# Mutating a minibinder against a NifU N-terminal domain protein

A binder at this site has to cover exposed valine, leucine and tyrosine side chains on a β-sheet while accommodating the threonines among them and the acidic residues beside them. Shielding nonpolar surface from water is favorable, but burying a polar group without a partner is costly.

The target is a NIF system FeS cluster assembly NifU N-terminal domain-containing protein: MFSPRVIDNYLKPRNLKEISDPHGVSVITGPCGDTMYIGLKIDKDRIVEIGFLTDGCGPTVACGSVLSQLALGKTITEAAALNQETLLIALGGLPESHLHCAKLAVDTLHQALKNCENQGGESNAKG

The starting design is an 88-residue minibinder: GERVVKRKAPIRDENGKVVKRSLFEARVRPVELPDGKVRYHVRVRNLDDPSQVVEKTIDRVFPANSMQPRNLIAVQVGPEGSAIIRLQ

Predicted starting complex, target first:
């Protein structure tokens, strides 16, 4: 049912962590009740650190793991172009019942990118 | 066995903005399953707002080289937002 890439990223998730002093953070809860956090550090318009956390199931963990790997090193614009189709191809697909996991991950990343803009004060300072 | 931790954490809305900061209590009880997975029963309470209590059951494969749960979760704690809780 799940691809080798999904299984690997569920069992050995990459970037499963909180980011210290992030430039942007998003925390989104999807319709199924899974919550995902993504934190980003930006340097010269590029993602230099990314982390994700979730209370979701294995496919949601795999989505966060693979999406974070795709986003690391990209510019904000390049990372904003990552979408559900890009993620599903990188995962080797997901069953229809789990497509919402990919949507949650992409939505969380996109919102974290939007939130990298400073809202005042020092909350977005580099770590 | 069951772990009880207290953590200060920001509550963030869906736009990532901090709407308040609170002290949270997390109770984490691991249960080992026959297939090598670990089920975590997690109860998170906002000690500054007793109406905010979240219970979750999380099945997670425990990495062979780690004896602790990976140790942060993101949970929605109420209608105003979500928090990240360190479980260790």
């Amino acid at each position: 049912m799940f691809s080798p890439r999904v299984i690997d990223n569920y069992l050995k998730p990459r970037n499963l962590k909180e980011i210290s002093d992030p430039h942007g953070v998003s925390v989104i809860t999807g319709p199924c009740g899974d919550t995902m956090y993504i934190g980003l550090k930006i340097d010269k318009d590029r993602i230099v650190e990314i982390g994700f956390l979730t209370d979701g199931c294995g496919p949601t963990v795999a989505c966060g793991s693979v999406l974070s790997q795709l986003a690391l090193g990209k510019t904000i614009t390049e990372a904003a172009a990552l979408n559900q189709e890009t993620l599903l191809i990188a995962l080797g697909g997901l069953p229809e019942s789990h497509l919402h996991c990919a949507k949650l991950a992409v939505d969380t990343l996109h919102q974290a990118l939007k939130n990298c803009e400073n809202q005042g004060g020092e909350s977005n300072a580099k770590g | 066995g069951e772990r009880v931790v207290k953590r200060k954490a920001p509550i963030r809305d869906e736009n990532g903005k901090v709407v308040k900061r609170s002290l949270f209590e997390a109770r984490v009880r691991p249960v080992e399953l026959p297939d090598g997975k670990v089920r975590y029963h997690v109860r998170v309470r906002n000690l500054d707002d007793p109406s905010q209590v979240v219970e979750k059951t999380i099945d997670r494969v425990f990495p062979a080289n780690s004896m602790q749960p990976r140790n942060l979760i993101a949970v929605q704690v109420g209608p105003e937002g979500s928090a990240i809780i360190r479980l260790q």

Every gain, loss and tie described here, like every structure, is a computational estimate rather than a measurement.

At the start, binder residues Arg12, Leu72, Ala74 and Ile84 rest against target Val25, Leu53, Thr35 and Tyr37, respectively. Binder Lys56 pairs with target Asp55, and the backbone of binder Asn15 hydrogen-bonds to target Asn115. All mutations are in the binder, and each mutant is compared with the parent, the best design so far. Mutations carry forward only when their mutant becomes the parent.

1. With leucine in place of Lys56 and aspartate in place of Ser82, the mutant ranks far worse. Lys56 offers a salt bridge to target Asp55 and a hydrogen bond to the target's Gly33 backbone, and a leucine side chain can make neither. Aspartate also brings charge near nonpolar target Val27. Either could hurt, but the mutant has no reliable pose to inspect.

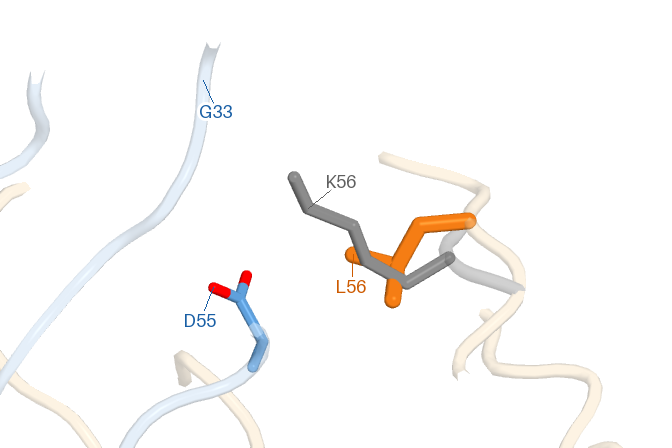
Leucine (new, orange) in place of Lys56 (old, gray), with target Gly33 and Asp55 in blue. In every panel, a dashed line is a polar contact in that particular model; only those that persist from model to model count as bonds in the text.

2. Isoleucine in place of Leu72 and lysine in place of Gln76 give a mutant that ranks better and becomes the parent. Leucine contacts target Leu53, whereas isoleucine reaches Thr54 and Asp55 too. The binder shifts, and its Ala74 backbone gains a hydrogen bond to target Asp55. Position 76 makes no lasting contact, so isoleucine, whose branching suits strands, is the likelier contributor, though it is not tested alone.

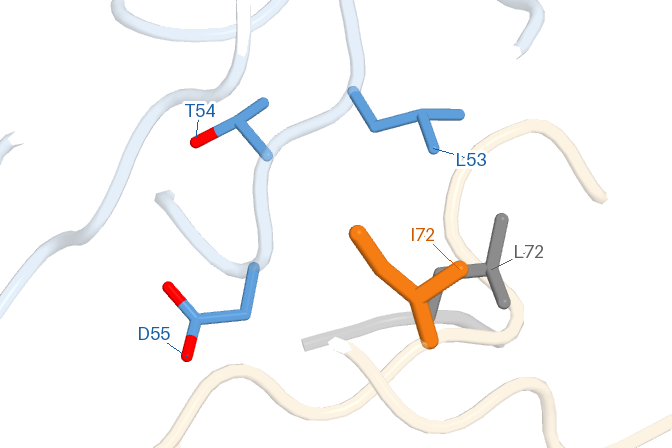
Isoleucine in place of Leu72, with target Leu53, Thr54 and Asp55.

3. Serine in place of Glu14 and alanine in place of Pro69 leave the ranking about level. Both loop positions stay peripheral: 14 grazes target Gln111 and Asn115, while 69 grazes target Leu16 and now Val61.

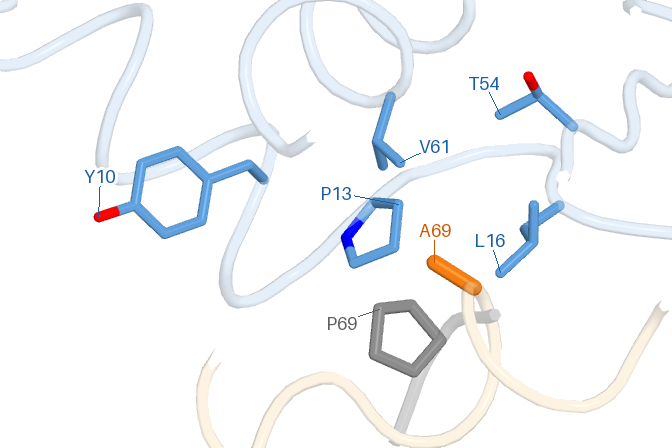
Alanine in place of Pro69, with target Leu16 and Val61.

4. Carrying valine in place of Arg12 and glutamine in place of Asn15, this mutant ranks worse, and its placement is uncertain. In the parent, Arg12 lies against target Val25 and forms a salt bridge with target Glu18. Short, uncharged valine cannot do both, though disturbing the backbone bond from position 15 to target Asn115 could also matter.

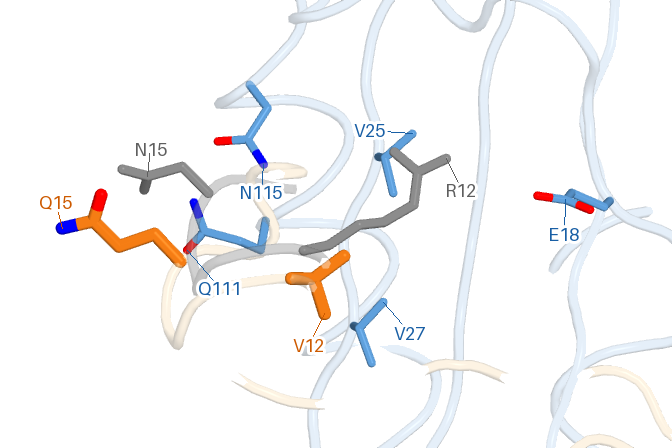
Valine in place of Arg12 and glutamine in place of Asn15, with target Glu18, Val25 and Asn115.

5. With aspartate in place of Glu14 and asparagine in place of Lys17, the ranking hardly moves. Position 14 gives up only faint contact with target Gln111 and Asn115, and binder position 17 has no consistent partner before or after.

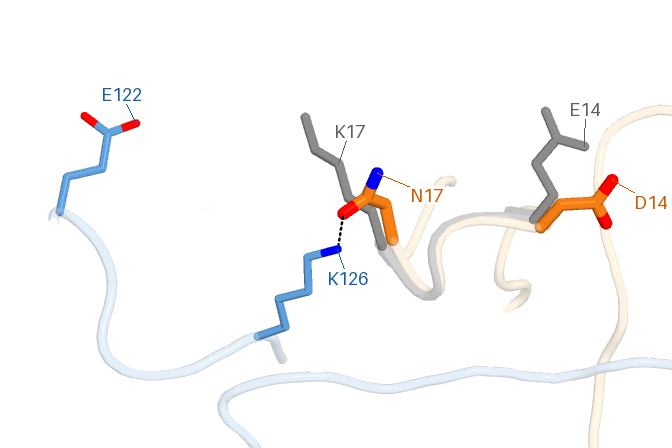
Aspartate in place of Glu14 and asparagine in place of Lys17, with target Glu122 and Lys126.

6. Serine in place of Gly16 and valine in place of Ile73 produce a near tie. Unlike glycine, serine leans on target Ser26 and hydrogen-bonds to the target's Val27 backbone. However, target Asp55 loses its bond to binder Ala74 and its light contact with position 73, so the changes may cancel.

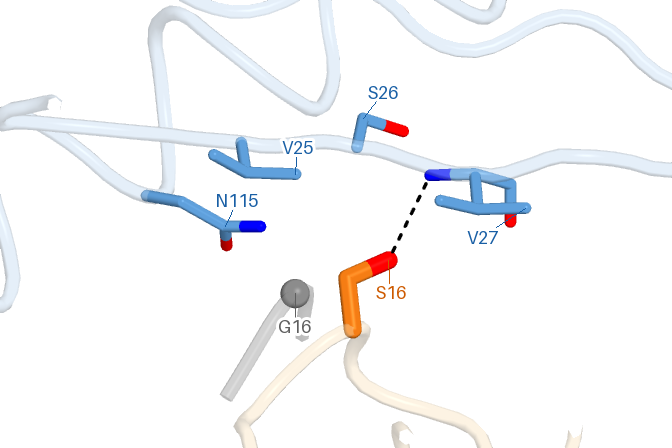
Serine in place of Gly16, with target Ser26 and Val27.

7. The mutant with serine in place of Asn15 and leucine in place of Arg70 ranks about the same. The bond to target Asn115 survives, plausibly because it uses the binder's backbone. Position 70 trades one faint contact, target Leu16, for another, Asp55. New packing by binder Arg60 and Pro63 brings no evident benefit.

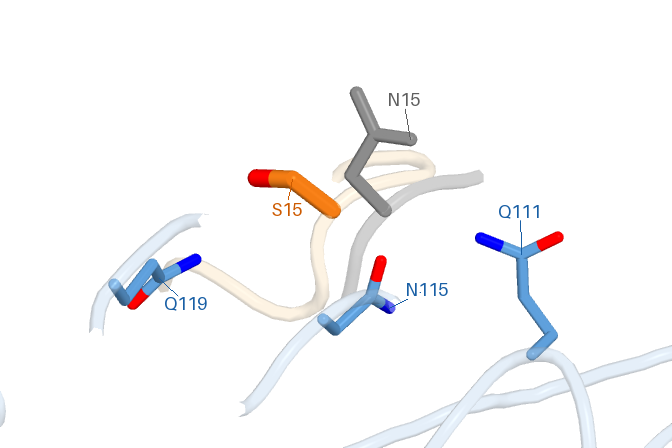
Serine in place of Asn15, with target Gln111, Asn115 and Gln119.

8. Given valine in place of Gly16 and tryptophan in place of Ser82, the design ranks far worse and cannot be placed reliably. The parent's Gly16 only skims target Val25 and Asn115, and its Ser82 skims target Val27. Larger residues may crowd these spots, or valine may strain a loop shaped around glycine.

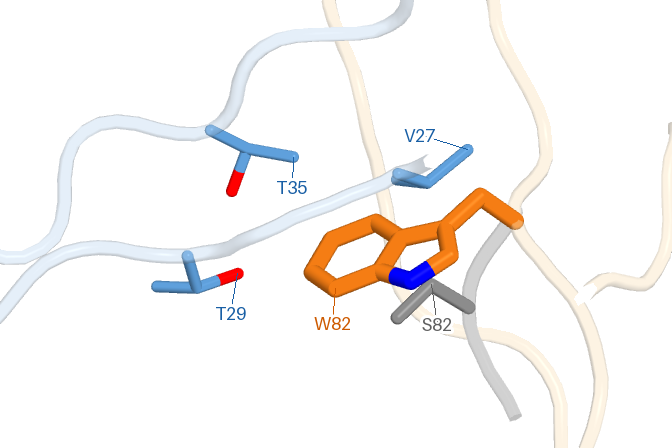
Tryptophan in place of Ser82, with target Val27, Thr29 and Thr35.

9. This mutant combines lysine in place of both Asn15 and Glu32, glycine in place of Ser66 and glutamate in place of Ile84. It ranks far worse, with no trustworthy pose. Binder Ile84 lies against target Tyr37, so a carboxylate there probably exchanges nonpolar packing for a costly loss of hydration. The other mutations may share the blame.

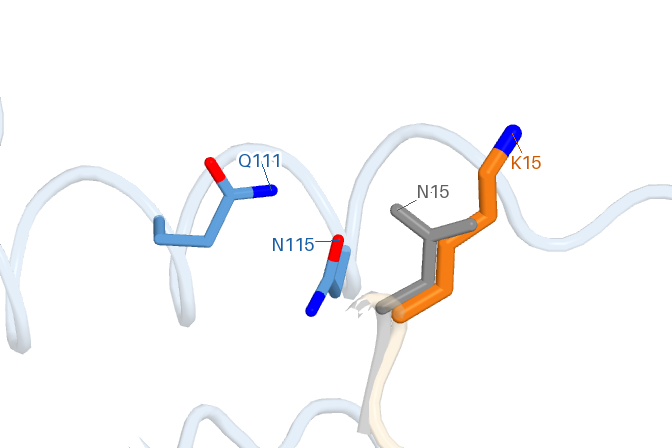
Lysine in place of Asn15, with target Gln111 and Asn115.

10. Lysine in place of Arg12 and methionine in place of Arg60 make the design rank worse. Lysine keeps the salt bridge to target Glu18 but not the packing against Val25. Methionine loses arginine's hydrogen bond to the target's Gly56 backbone. As the binder shifts, its Lys76 meets target Thr29, but its Asn15 releases target Asn115. Charge alone may not be enough at position 12.

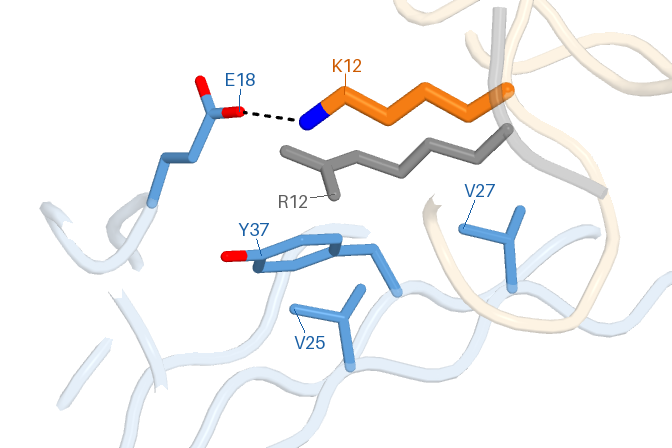
Lysine in place of Arg12, with target Glu18 and Val25.

11. With threonine in place of Ser66 and lysine in place of Arg86, the mutant ranks roughly even with the parent. Faint contacts become definite: threonine meets target Tyr10, and lysine pairs with target Glu18. Binder Phe62 also gains target Phe2 and Pro59. The contacts do not explain the tie.

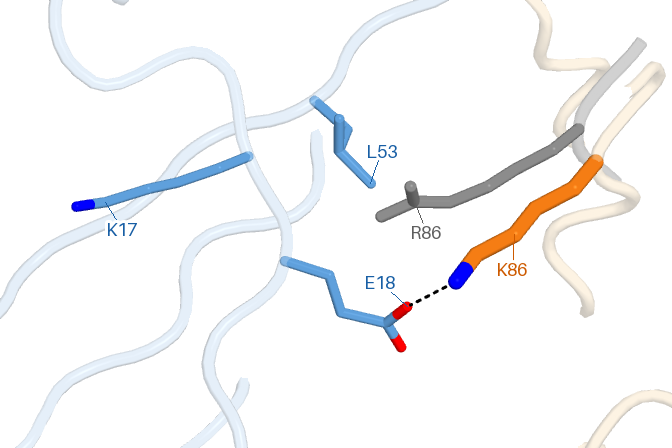
Lysine in place of Arg86, with target Lys17, Glu18 and Leu53.

12. Serine in place of Lys56 and tyrosine in place of Arg60 yield a far worse ranking and no dependable pose. Serine cannot reproduce the salt bridge to target Asp55, and arginine's bond to target Gly56 is also at risk. As in mutant 1, losing Lys56 is a plausible cause.

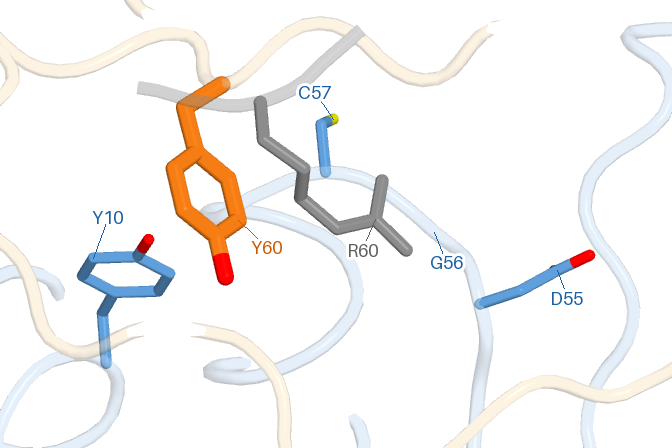
Tyrosine in place of Arg60, with target Tyr10, Asp55, Gly56 and Cys57.

13. With proline in place of Gly16, leucine in place of Val61, tyrosine in place of Pro69 and valine in place of Ile73, the mutant ranks worse. The binder moves, and its new proline settles against target Val25 and Ser26, while the other sites make little or no contact. The contacts offer no clear cause, though exchanging glycine and proline residues may distort the loops.

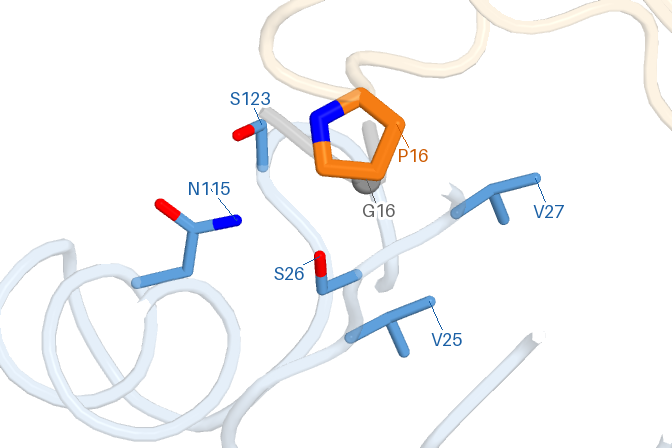
Proline in place of Gly16, with target Val25 and Ser26.

14. Aspartate in place of Glu14 and valine in place of Ile72 leave the rank essentially unchanged. Position 14 still grazes target Gln111 and Asn115. Valine, one carbon smaller than isoleucine, gives up target Thr54 and Asp55 but keeps Leu53, suggesting that this is the contact that matters.

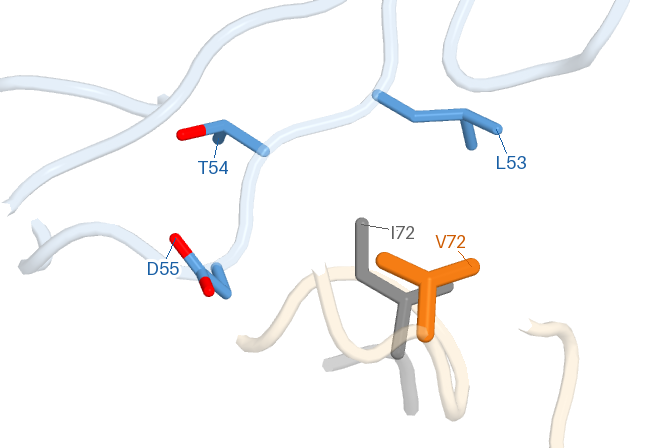
Valine in place of Ile72, with target Leu53, Thr54 and Asp55.

15. Here the binder has arginine in place of Lys17, methionine in place of Lys56, phenylalanine in place of Arg70 and tyrosine in place of Ile73. It ranks far worse, and its position is unresolved. Among the replaced residues, only Lys56 makes a firm contact. Methionine has similar length but no charge for target Asp55, which again implicates the salt bridge without isolating it.

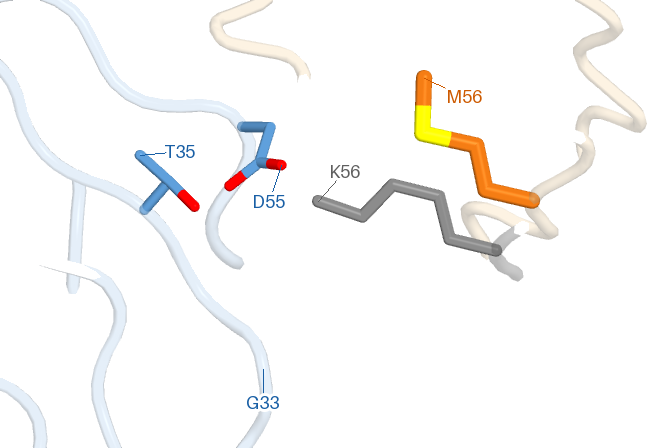
Methionine in place of Lys56, with target Gly33, Thr35 and Asp55.

16. With arginine in place of Leu23, proline in place of Ala74, asparagine in place of Glu80 and alanine in place of Gly81, the mutant ranks far better and becomes the parent. Alanine 74 contacts target Thr35 and bonds through its backbone to Asp55. Proline gives up that bond but spreads across target Thr35, Tyr37, Thr54 and Asp55. In the shifted pose, binder Glu14 pairs backbones with target Val25, and binder Asn15 switches from target Asn115 to His23. The ring's broader packing is a likely contributor, although the other mutations, which make no lasting contact, could act through the fold.

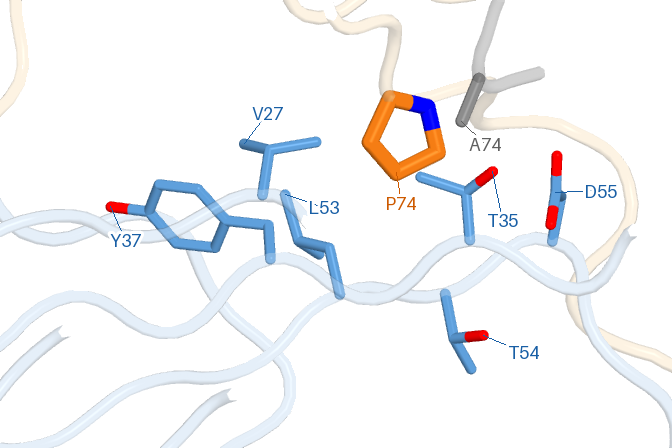
Proline in place of Ala74, with target Thr35, Tyr37, Thr54 and Asp55.

17. Tyrosine in place of Arg60 and methionine in place of Val61 make the design rank better, and both are kept. Yet both sites lose contacts: position 60 leaves target Asp55 and Cys57 to graze Tyr10, and position 61 leaves target Phe2 and His98. The benefit may come from repositioning. Binder Lys56 now packs against target Asp55, binder Asn15 regains target Asn115, and binder Arg12 trades target Glu18 for Val25, although binder Glu14 loses its backbone pairing. The same tyrosine appears in mutant 12, which adds to the suspicion that losing Lys56 is the problem there.

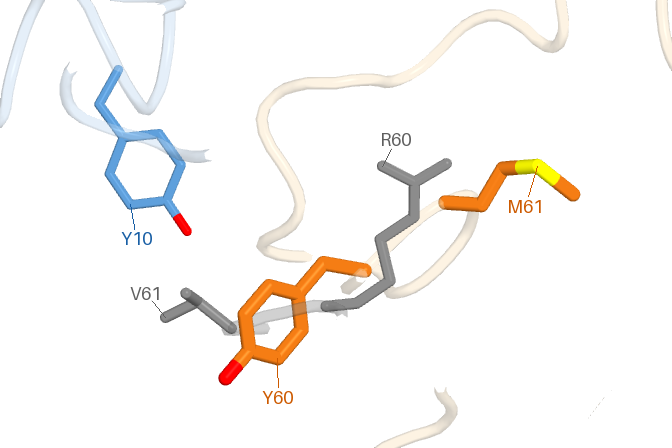
Tyrosine in place of Arg60 and methionine in place of Val61, with target Tyr10.

Mutant 17 is the best overall and ranks far better than the start, with a confidently predicted interface. It carries Arg23, Tyr60, Met61, Ile72, Pro74, Lys76, Asn80 and Ala81.

Its sequence is: GERVVKRKAPIRDENGKVVKRSRFEARVRPVELPDGKVRYHVRVRNLDDPSQVVEKTIDYMFPANSMQPRNIIPVKVGPNASAIIRLQ

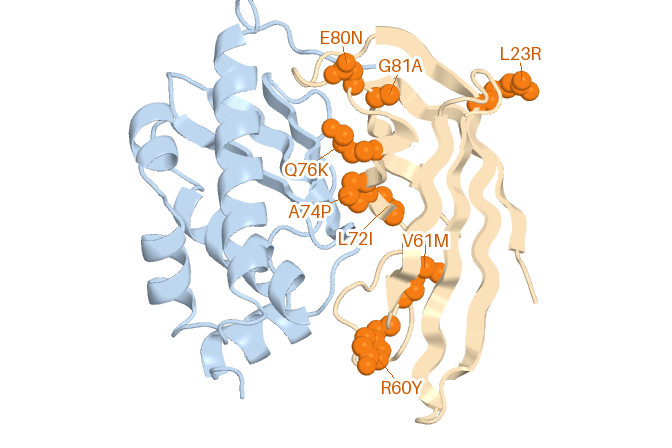
The final complex, with the target pale blue, the binder pale orange and side chains that differ from the start as orange spheres.

The predictions favor a compact nonpolar center on the binder: isoleucine or valine at 72 against target Leu53, proline at 74 across target Thr35, Met36, Tyr37, Leu53 and Thr54, and isoleucine at 84 against target Tyr37. Around it, they favor lysine at 56 to pair with target Asp55, arginine at 12 to reach target Val25, and a backbone at 15 positioned to bond with target Asn115. Binder Ile58 and Ile73 also flank target Asp55, binder Lys76 and Ser82 cover target Val27, and binder Met67 meets target Tyr10.

Because the mutations come in groups, the cautions are inferences. The predictions disfavor removing the charge at 56, shortening 12, adding charge at 84, or putting bulky or acidic residues at 82, and they prefer glycine or serine to valine or proline at 16. Extra contacts from peripheral loops do not by themselves imply stronger predicted binding.